Client: A histidine, the residue HPt domains use to relay phosphate, marks the helical site on our target, an HPt domain-containing protein. The binder is a nanobody, numbered sequentially along its chain.

Target: MSTIIDETCLENMQSLLGDQFSDTLEFCLTEFERLENEVKMTINSDLEAATRNAHSLKSNAAQFGAMSLSDVAREIEMALLANEVEKAKAEIDNLSEQVVASKSKLQHWITSSV

Starting nanobody: EVQLVESGGGLVQPGGSLRLSCAASGRNEDYLFLGWYRQAPGKGRELVAGIVELFGKTGYADSVKGRFTISRDNAKNTLYLQMNSLRPEDTAVYYCAFQALDDYSPTTELELYWGQGTLVTVSS

Computed backbone of the complex, before any changes:
């Protein structure tokens, strides 16, 4: 499973946000973990909440160029919208792997782009 | 489908001001980025100002900081660019752009919607 970070998106965000960039990205990374946990906590009991949480993770990931994480979150969202809960649950391990890998790459990008 | 219409361009003297508007029509969509770009003759399109929607952050290119202000009217689905202290080098066609995820693609892709542009000419 590949992890795809859109570095052009990161460069544009850095240029636009200036000294706000690092704090905003760090907040976004904490949101990746929070939303992943919310998807897991709600997927068995509250389909509408799980759908909203997957949607939010898709959007947060895409905002900072975590496109492979966004894609997995989108697959979960689409499966839930189609009422295919077992299909969505089958993607949870992939979601978890993408959160870890994407955070690692984004954190490395921050420390490497001085 | 999202359609964007810019207005407010025109001819203005150096030191003057203009306010650009970008009216969006279509269904409400979750946008990731709302921005203004410009293209001067013989140059590529450049980002001038933007709103990072999910975090409520605004940002500006260095060339316009302190002179330009981006804002949004949430009720009217309209993006604005207030341009003050205009200089001849600000002469360009200004475009608004809204970015969203394209859910119709086989893979997750960012889709950027563009207006037709509005000409700003700053001339003495």
């Amino acid at each position: 499973m590949s992890t795809i970070i859109d570095e052009t998106c990161l460069e544009n965000m850095q240029s636009l946000l200036g000294d706000q960039f690092s704090d905003t990205l760090e907040f976004c990374l904490t949101e990746f973990e929070r939303l992943e946990n919310e998807v897991k906590m709600t997927i068995n009991s509250d389909l509408e909440a799980a759908t909203r949480n997957a949607h939010s993770l898709k959007s947060n990931a895409a905002q900072f160029g975590a496109m492979s994480l966004s894609d997995v979150a989108r697959e979960i969202e689409m499966a839930l919208l189609a009422n295919e809960v077992e299909k969505a649950k089958a993607e949870i391990d992939n979601l978890s792997e993408q959160v870890v890998a994407s955070k690692s790459k984004l954190q490395h990008w921050i420390t490497s782009s001085v | 489908e999202v359609q964007l219409v810019e207005s407010g361009g025109g001819l203005v003297q150096p030191g003057g001001s203009l306010r650009l508007s970008c009216a969006a029509s279509g269904r409400n969509e979750d946008y990731l980025f709302l921005g203004w770009y410009r293209q001067a003759p013989g140059k590529g399109r450049e980002l001038v100002a933007g709103i990072v929607e999910l975090f409520g952050k605004t940002g500006y290119a260095d060339s316009v900081k302190g002179r330009f202000t981006i804002s949004r009217d949430n009720a009217k689905n309209t993006l604005y660019l207030q341009m003050n202290s205009l200089r001849p080098e600000d002469t360009a066609v200004y475009y608004c752009a809204f970015q969203a995820l394209d859910d119709y693609s086989p893979t997750t892709e960012l889709e950027l919607y563009w207006g037709q542009g509005t000409l700003v000419t700053v001339s003495s």

Consultant: That is the target's His55, which starts out hydrogen-bonded to the binder's Asp30. Every structure and outcome here is a model's prediction, untested by experiment.

Client: Should the binder mutation Thr108Val be considered a downgrade from the starting design?

Consultant: No, a predicted upgrade, and it becomes the running best. In CDR3, the threonine hydrogen-bonded to the target's Asp71. Valine keeps only the backbone bond but also packs against the target's Met67, Ser70 and Arg74. That broader nonpolar contact probably outweighs the lost hydroxyl.

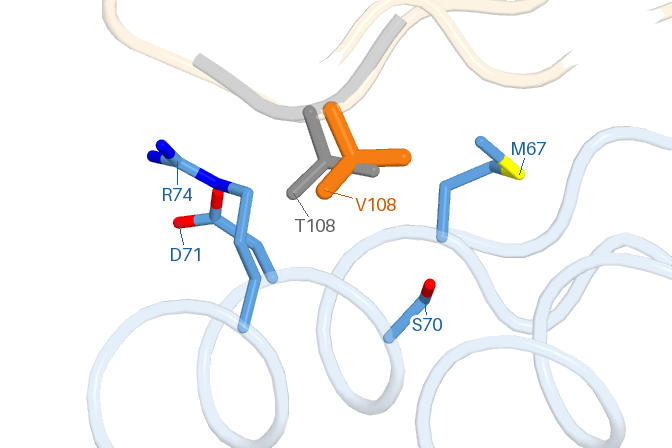
Thr108Val beside the target's Met67, Ser70, Asp71 and Arg74, with the old side chain gray, the new one orange and target residues blue. Dashes in these pictures mark polar contacts in a single prediction; the text goes by what most predictions agree on, which may be fewer bonds.

Client: If Glu109Thr were the only difference from the running best, would binding stay the same?

Consultant: Yes, about the same in the prediction, so it is not kept. This CDR3 glutamate had no stable contact, and threonine only grazes the target's Met67.

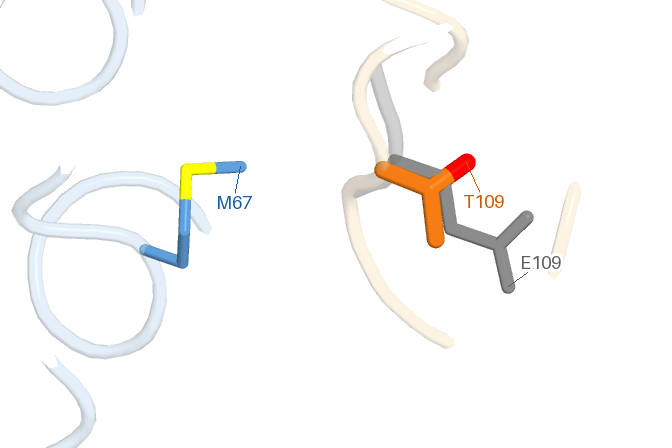
Glu109Thr near the target's Met67.

Client: What is the impact of Leu32Gln on binding strength?

Consultant: Predicted binding weakens. The CDR1 leucine lay against the target's Ala62 and Gln63, its backbone hydrogen-bonded to Gln63. Glutamine merely brushes them, suggesting that a polar amide fits this spot less snugly.

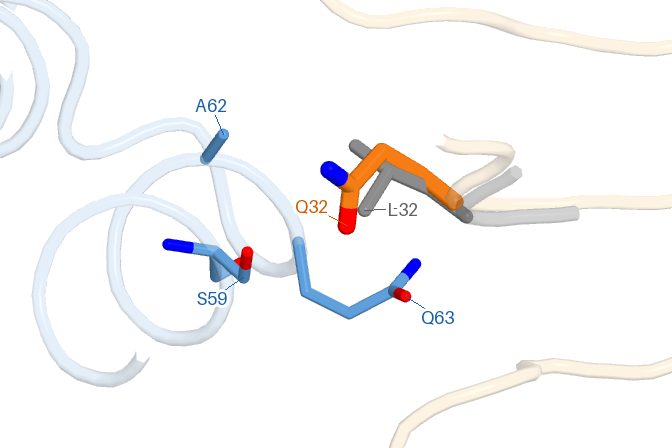
Leu32Gln with the target's Ser59, Ala62 and Gln63.

Client: Does Leu32Arg + Phe33Tyr + Gly59Thr bind more tightly or more loosely than the running best?

Consultant: More loosely, by prediction. Arg32 hydrogen-bonds to the target's Asn60 and Gln63, Tyr33 adds target Leu17, and Thr59 meets target Gln20. But the binder shifts, and its Leu47 and Val52 lose their hold on the target's Leu16 and Met13 respectively. The new bonds apparently fail to compensate.

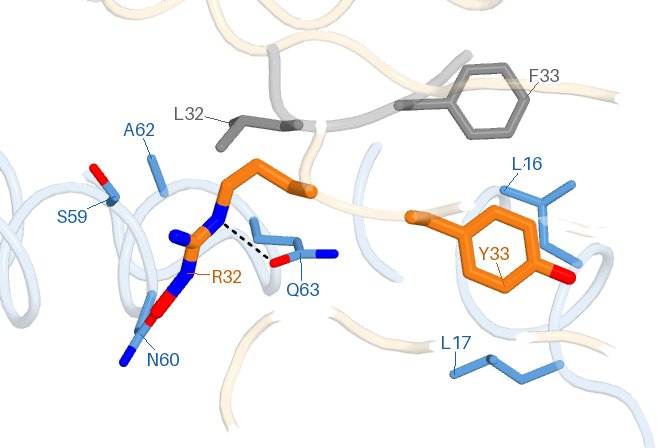
Leu32Arg + Phe33Tyr with the target's Leu16, Leu17, Asn60 and Gln63.

Client: Is Leu101Glu a downgrade?

Consultant: Yes, a predicted downgrade. The CDR3 leucine packed on the target's Lys58 and Ala62. Glutamate makes a salt bridge to Lys58 and a hydrogen bond to target Ser59, but the binder's Asp103 loses its own bridge to Lys58. Nonpolar packing seems to be spent merely exchanging one ion pair for another.

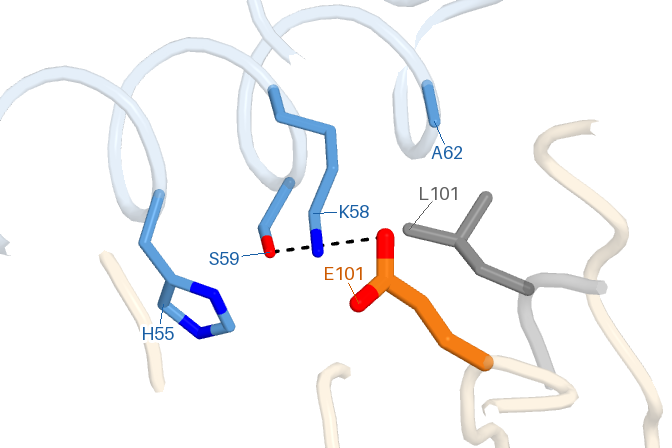
Leu101Glu with the target's His55, Lys58, Ser59 and Ala62.

Client: With Gly59Lys alone, would binding be unchanged?

Consultant: No, it is expected to decrease. The CDR2 glycine skimmed the target's Leu16. Lysine reaches target Leu17, while the binder's Leu54, Leu101 and Leu110 each lose a contact. The long side chain may disturb how the binder sits.

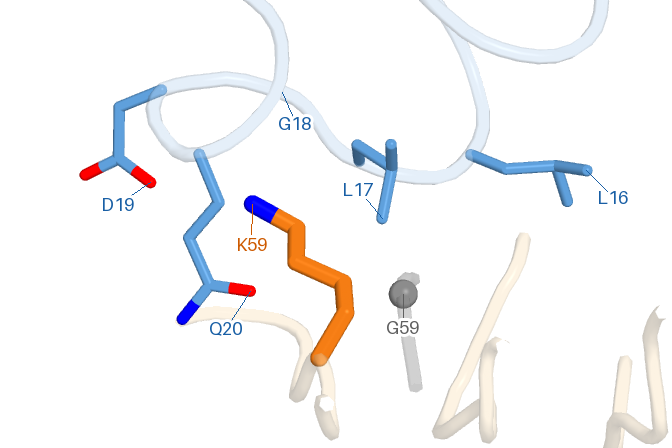
Gly59Lys near the target's Leu16, Leu17 and Gln20.

Client: How does Phe55Tyr + Pro106Asp + Glu109Thr affect binding?

Consultant: Predicted binding increases, making this the running best. In CDR2, Tyr55 keeps the ring's contacts with the target's Thr24, Phe27 and Cys28, adds Gln63 and Phe64, and hydrogen-bonds to Asn60. Asp106 loses proline's backbone bond to target Arg74, and Thr109 was neutral alone. Tyrosine is the likeliest contributor, though it is not isolated.

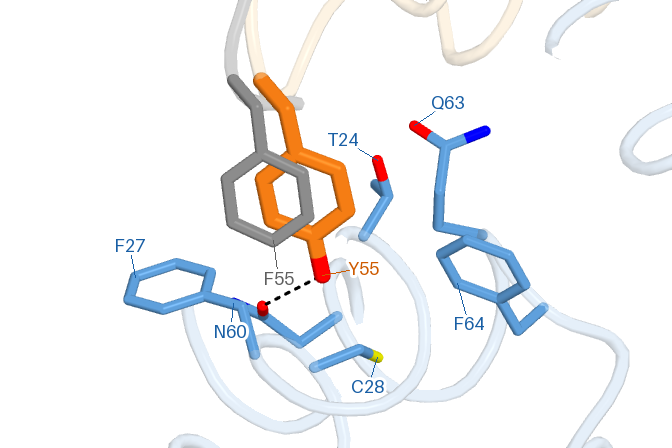
Phe55Tyr among the target's Thr24, Phe27, Cys28, Asn60, Gln63 and Phe64.

Client: Is Tyr55Ser + Leu101Ile + Val108Gln + Thr109Leu tighter or looser?

Consultant: Far looser in the prediction, with no reliable binding arrangement. Serine removes the ring that lay against the target's Phe27, and the binder's packing residues at 101 and 108 change too. Several anchors may fail together.

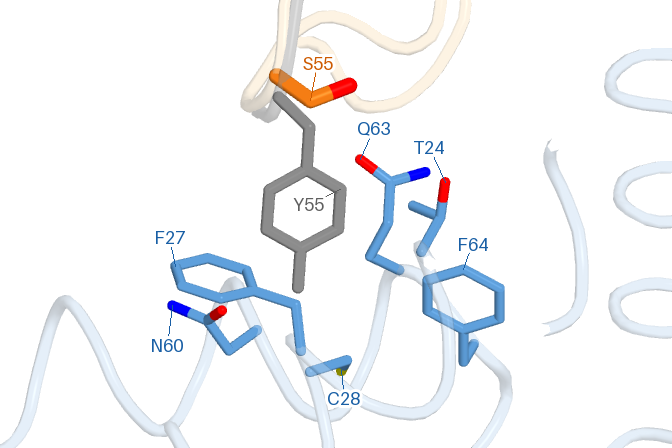
Tyr55Ser laid onto the earlier design's pose, near the target's Phe27, Asn60 and Phe64.

Client: Should Tyr55Phe + Lys57Val + Ser105Gly count as a downgrade?

Consultant: Yes, the predictions make it one. Phe55 gives up the bond to the target's Asn60 and the packing on Gln63 and Phe64. Val57 keeps target Leu17 but loses Thr24, while Gly105 preserves the backbone bond to target Arg74. This again hints that the tyrosine hydroxyl matters.

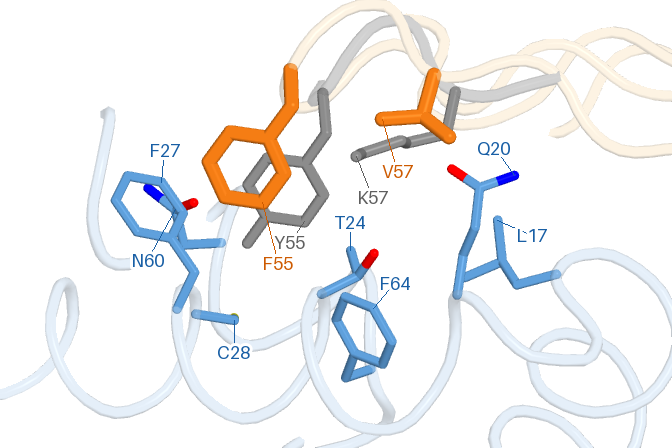
Tyr55Phe + Lys57Val with the target's Leu17, Thr24, Phe27 and Asn60.

Client: Would Leu32Glu + Glu53Asn + Thr58Asn leave binding as it is?

Consultant: No, predicted binding falls sharply, and the complex cannot be placed with confidence. The binder's Glu53 only brushed the target's Gln63, and Thr58 bonded to target Gln20 through its backbone. I most suspect the charge replacing Leu32 against the target's Ala62.

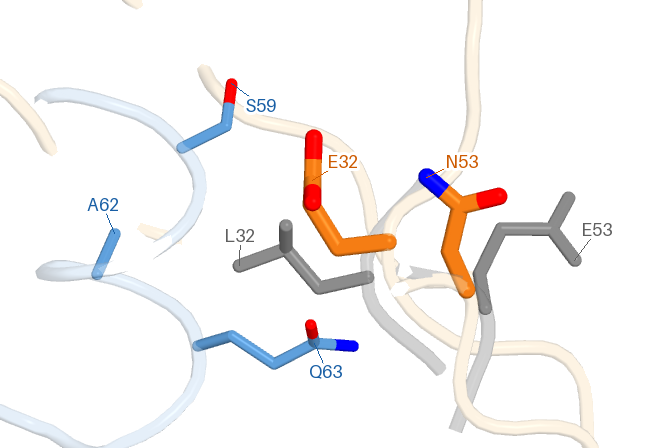
Leu32Glu + Glu53Asn near the target's Ser59, Ala62 and Gln63.

Client: What does Leu32Phe + Gly50His + Leu101Arg do to binding?

Consultant: It greatly weakens predicted binding. The binder shifts: Phe32 leaves the target's Ala62 for Met13 and Phe64, His50 meets target Gln20, and Arg101 trades target Lys58 and Ala62 for Ser59. All three are larger than before and may not fit the original arrangement.

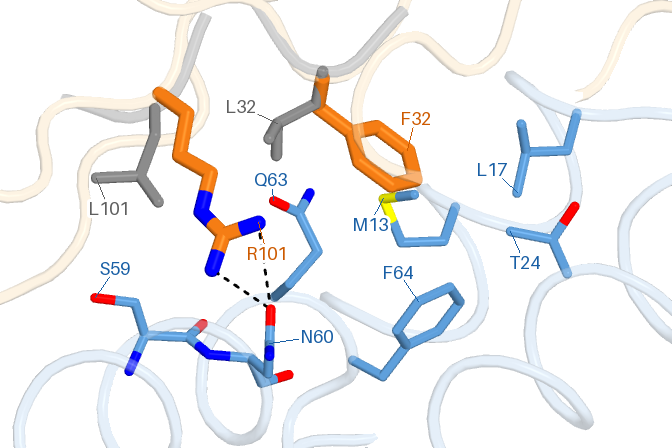
Leu32Phe + Leu101Arg, with the old binder laid onto the new pose, near the target's Met13, Ser59, Gln63 and Phe64.

Client: Does Thr107Pro bind more tightly or more loosely?

Consultant: More tightly, as modelled, and it is carried forward. Threonine's hydrogen bond to the target's Asp71 gives way to a faint touch. The binder's Asp106 gains a salt bridge to target Arg74 but nears the acidic Asp71 and Glu75, and two backbone bonds to Arg74 disappear. These mixed contacts don't explain the gain; proline may stiffen CDR3 usefully.

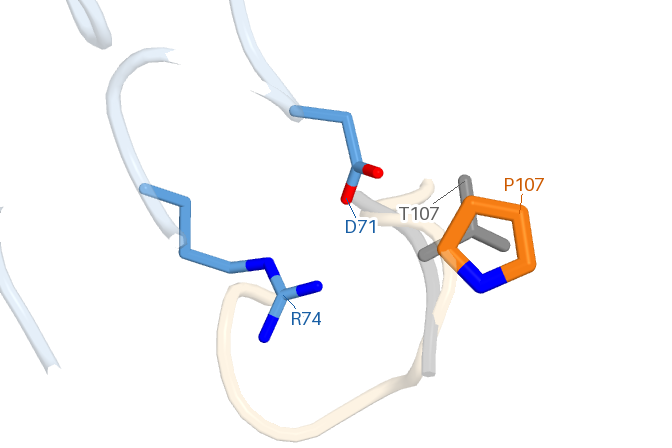
Thr107Pro beside the target's Asp71 and Arg74.

Client: Is Phe33Val + Glu53Ala + Tyr104Glu a step down?

Consultant: No, a predicted step up, and the new running best. Val33 only skims the target's Leu16, where phenylalanine packed, but the binder's Val52 now reaches that leucine and Pro107 settles against target Asp71. Position 53 still grazes target Gln63, and 104 has no lasting contact. Smaller side chains may let their neighbours sit closer.

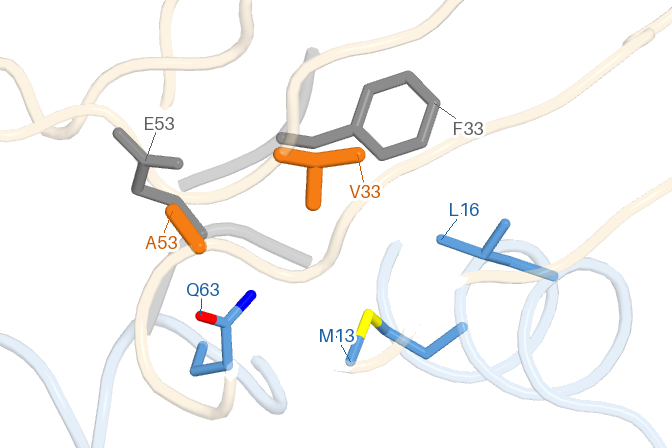
Phe33Val + Glu53Ala with the target's Met13, Leu16 and Gln63.

Client: If only Glu29Leu changed, would binding hold steady?

Consultant: Yes, it is predicted to stay about level, and the running best stands. Neither side chain at this CDR1 position makes steady contact with the target.

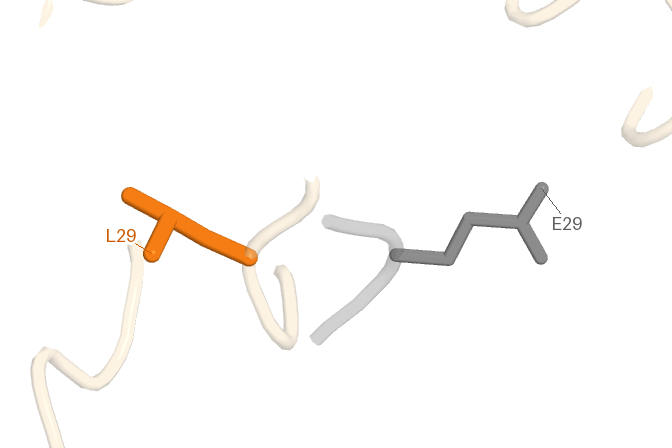
Glu29Leu, with the old binder laid onto the new pose and no target residue close enough to draw.

Client: What is the effect of Gly50Ser + Ala53Leu + Leu54Ile + Thr58Gln?

Consultant: Predicted binding drops steeply. Ser50 gains a hydrogen bond to the target's Gln20, Gln58 keeps the backbone bond there, and Leu53 makes no stable contact. Where Leu54 covered the target's Ser59, Asn60 and Gln63, isoleucine holds only Asn60. The binder's Leu32 and Leu47 also lose contacts, so reshaping CDR2 seems to unsettle its surroundings.

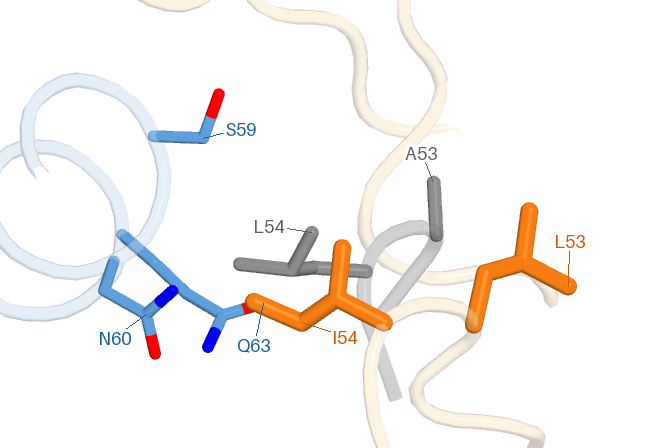
Leu54Ile + Ala53Leu with the target's Ser59, Asn60 and Gln63.

Client: Is Lys57Val + Gln99Leu + Glu111Lys + Leu112Asn tighter or looser?

Consultant: Tighter, by prediction, so all four are kept. Val57 retains the target's Leu17 and drops Thr24, while the three CDR3 positions make no steady contact before or after. The contacts offer no clear explanation. The result does suggest that Lys57Val was not what hurt the earlier design with Tyr55Phe.

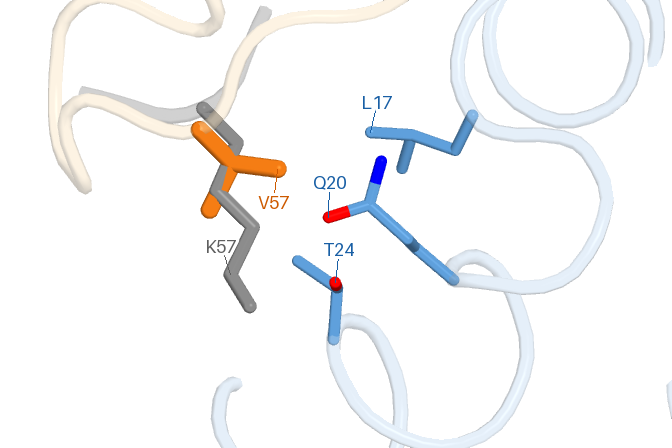
Lys57Val near the target's Leu17, Gln20 and Thr24.

Client: Would Asp30His + Val52Leu + Asp106Trp + Pro107Gly be a downgrade?

Consultant: Yes, a computed downgrade. Asp30 had formed a salt bridge with the target's Lys58; histidine bonds to target Ser59 instead. Leu52 touches the same residues as valine, Trp106 hardly reaches target Arg74, and Gly107 loosens from target Asp71. Losing the ion pair and proline's rigidity could both contribute.

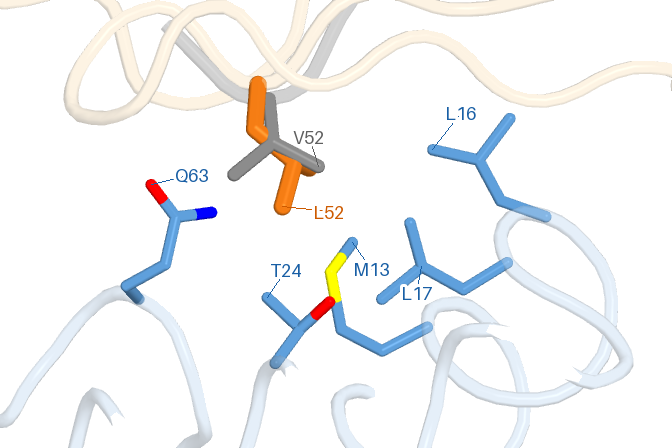
Val52Leu among the target's Met13, Leu17 and Gln63.

Client: Would binding stay the same with Val57His + Thr109Tyr + Leu110Trp?

Consultant: No, it is expected to decrease greatly. His57 exchanges the target's Leu17 for a hydrogen bond to Thr24, and Tyr109 still just grazes target Met67. Trp110 keeps leucine's contacts with target Cys9 and Met67 and spreads to Asp6, Ala62 and Gly65, while the binder's Pro107 leaves target Asp71. The added contacts don't explain the loss, though crowding might.

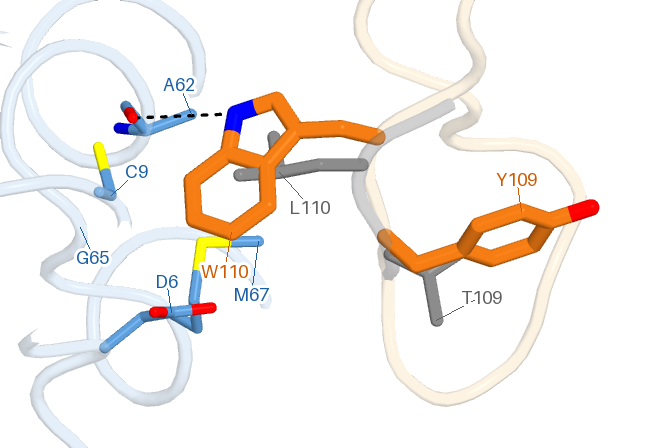
Leu110Trp + Thr109Tyr with the target's Asp6, Cys9, Ala62, Gly65 and Met67.

Client: Which design comes out best overall?

Consultant: The one that added Lys57Val + Gln99Leu + Glu111Lys + Leu112Asn. It is predicted to bind far better than the start, with a confidently modelled interface.

Its sequence: EVQLVESGGGLVQPGGSLRLSCAASGRNEDYLVLGWYRQAPGKGRELVAGIVALYGVTGYADSVKGRFTISRDNAKNTLYLQMNSLRPEDTAVYYCAFLALDDESDPVTLKNYWGQGTLVTVSS

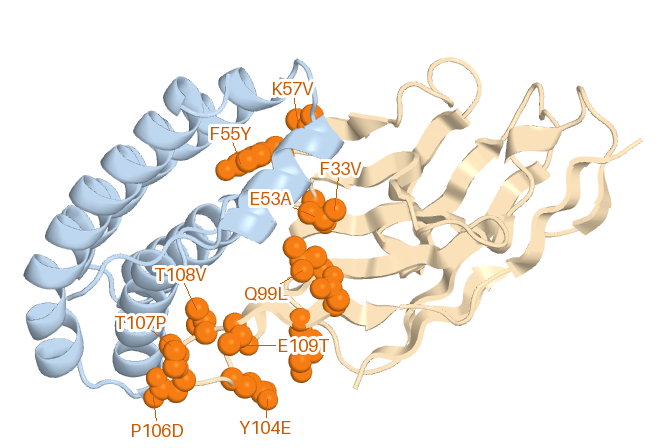
The whole final complex, with the target pale blue, the binder pale orange and side chains that differ from the start as orange spheres.

Client: What does this target want from a binder?

Consultant: The predictions favor a largely nonpolar face with a few well-placed polar groups. At binder position 55, that means tyrosine, with its ring against the target's Thr24, Phe27 and Cys28 and its hydroxyl available to Asn60. Leucines at 32, 54 and 101 cover the target's helix from Lys58 to Gln63, while Leu47, Val52 and Val57 meet the patch formed by the target's Met13, Leu16 and Leu17.

In CDR3, they favor Pro107 and Val108 against the target's Asp71, and Leu110 against its Cys9 and Met67. The binder's Asp30 and Asp103 pair with target Lys58.

They disfavor glutamine at binder position 32, glutamate at 101 and lysine at 59, each of which lost on its own. Designs replacing Gly50 or enlarging Leu32 or Leu110 also fared poorly, though always alongside other mutations. New hydrogen bonds repeatedly came with weaker predicted binding when the existing packing was disturbed.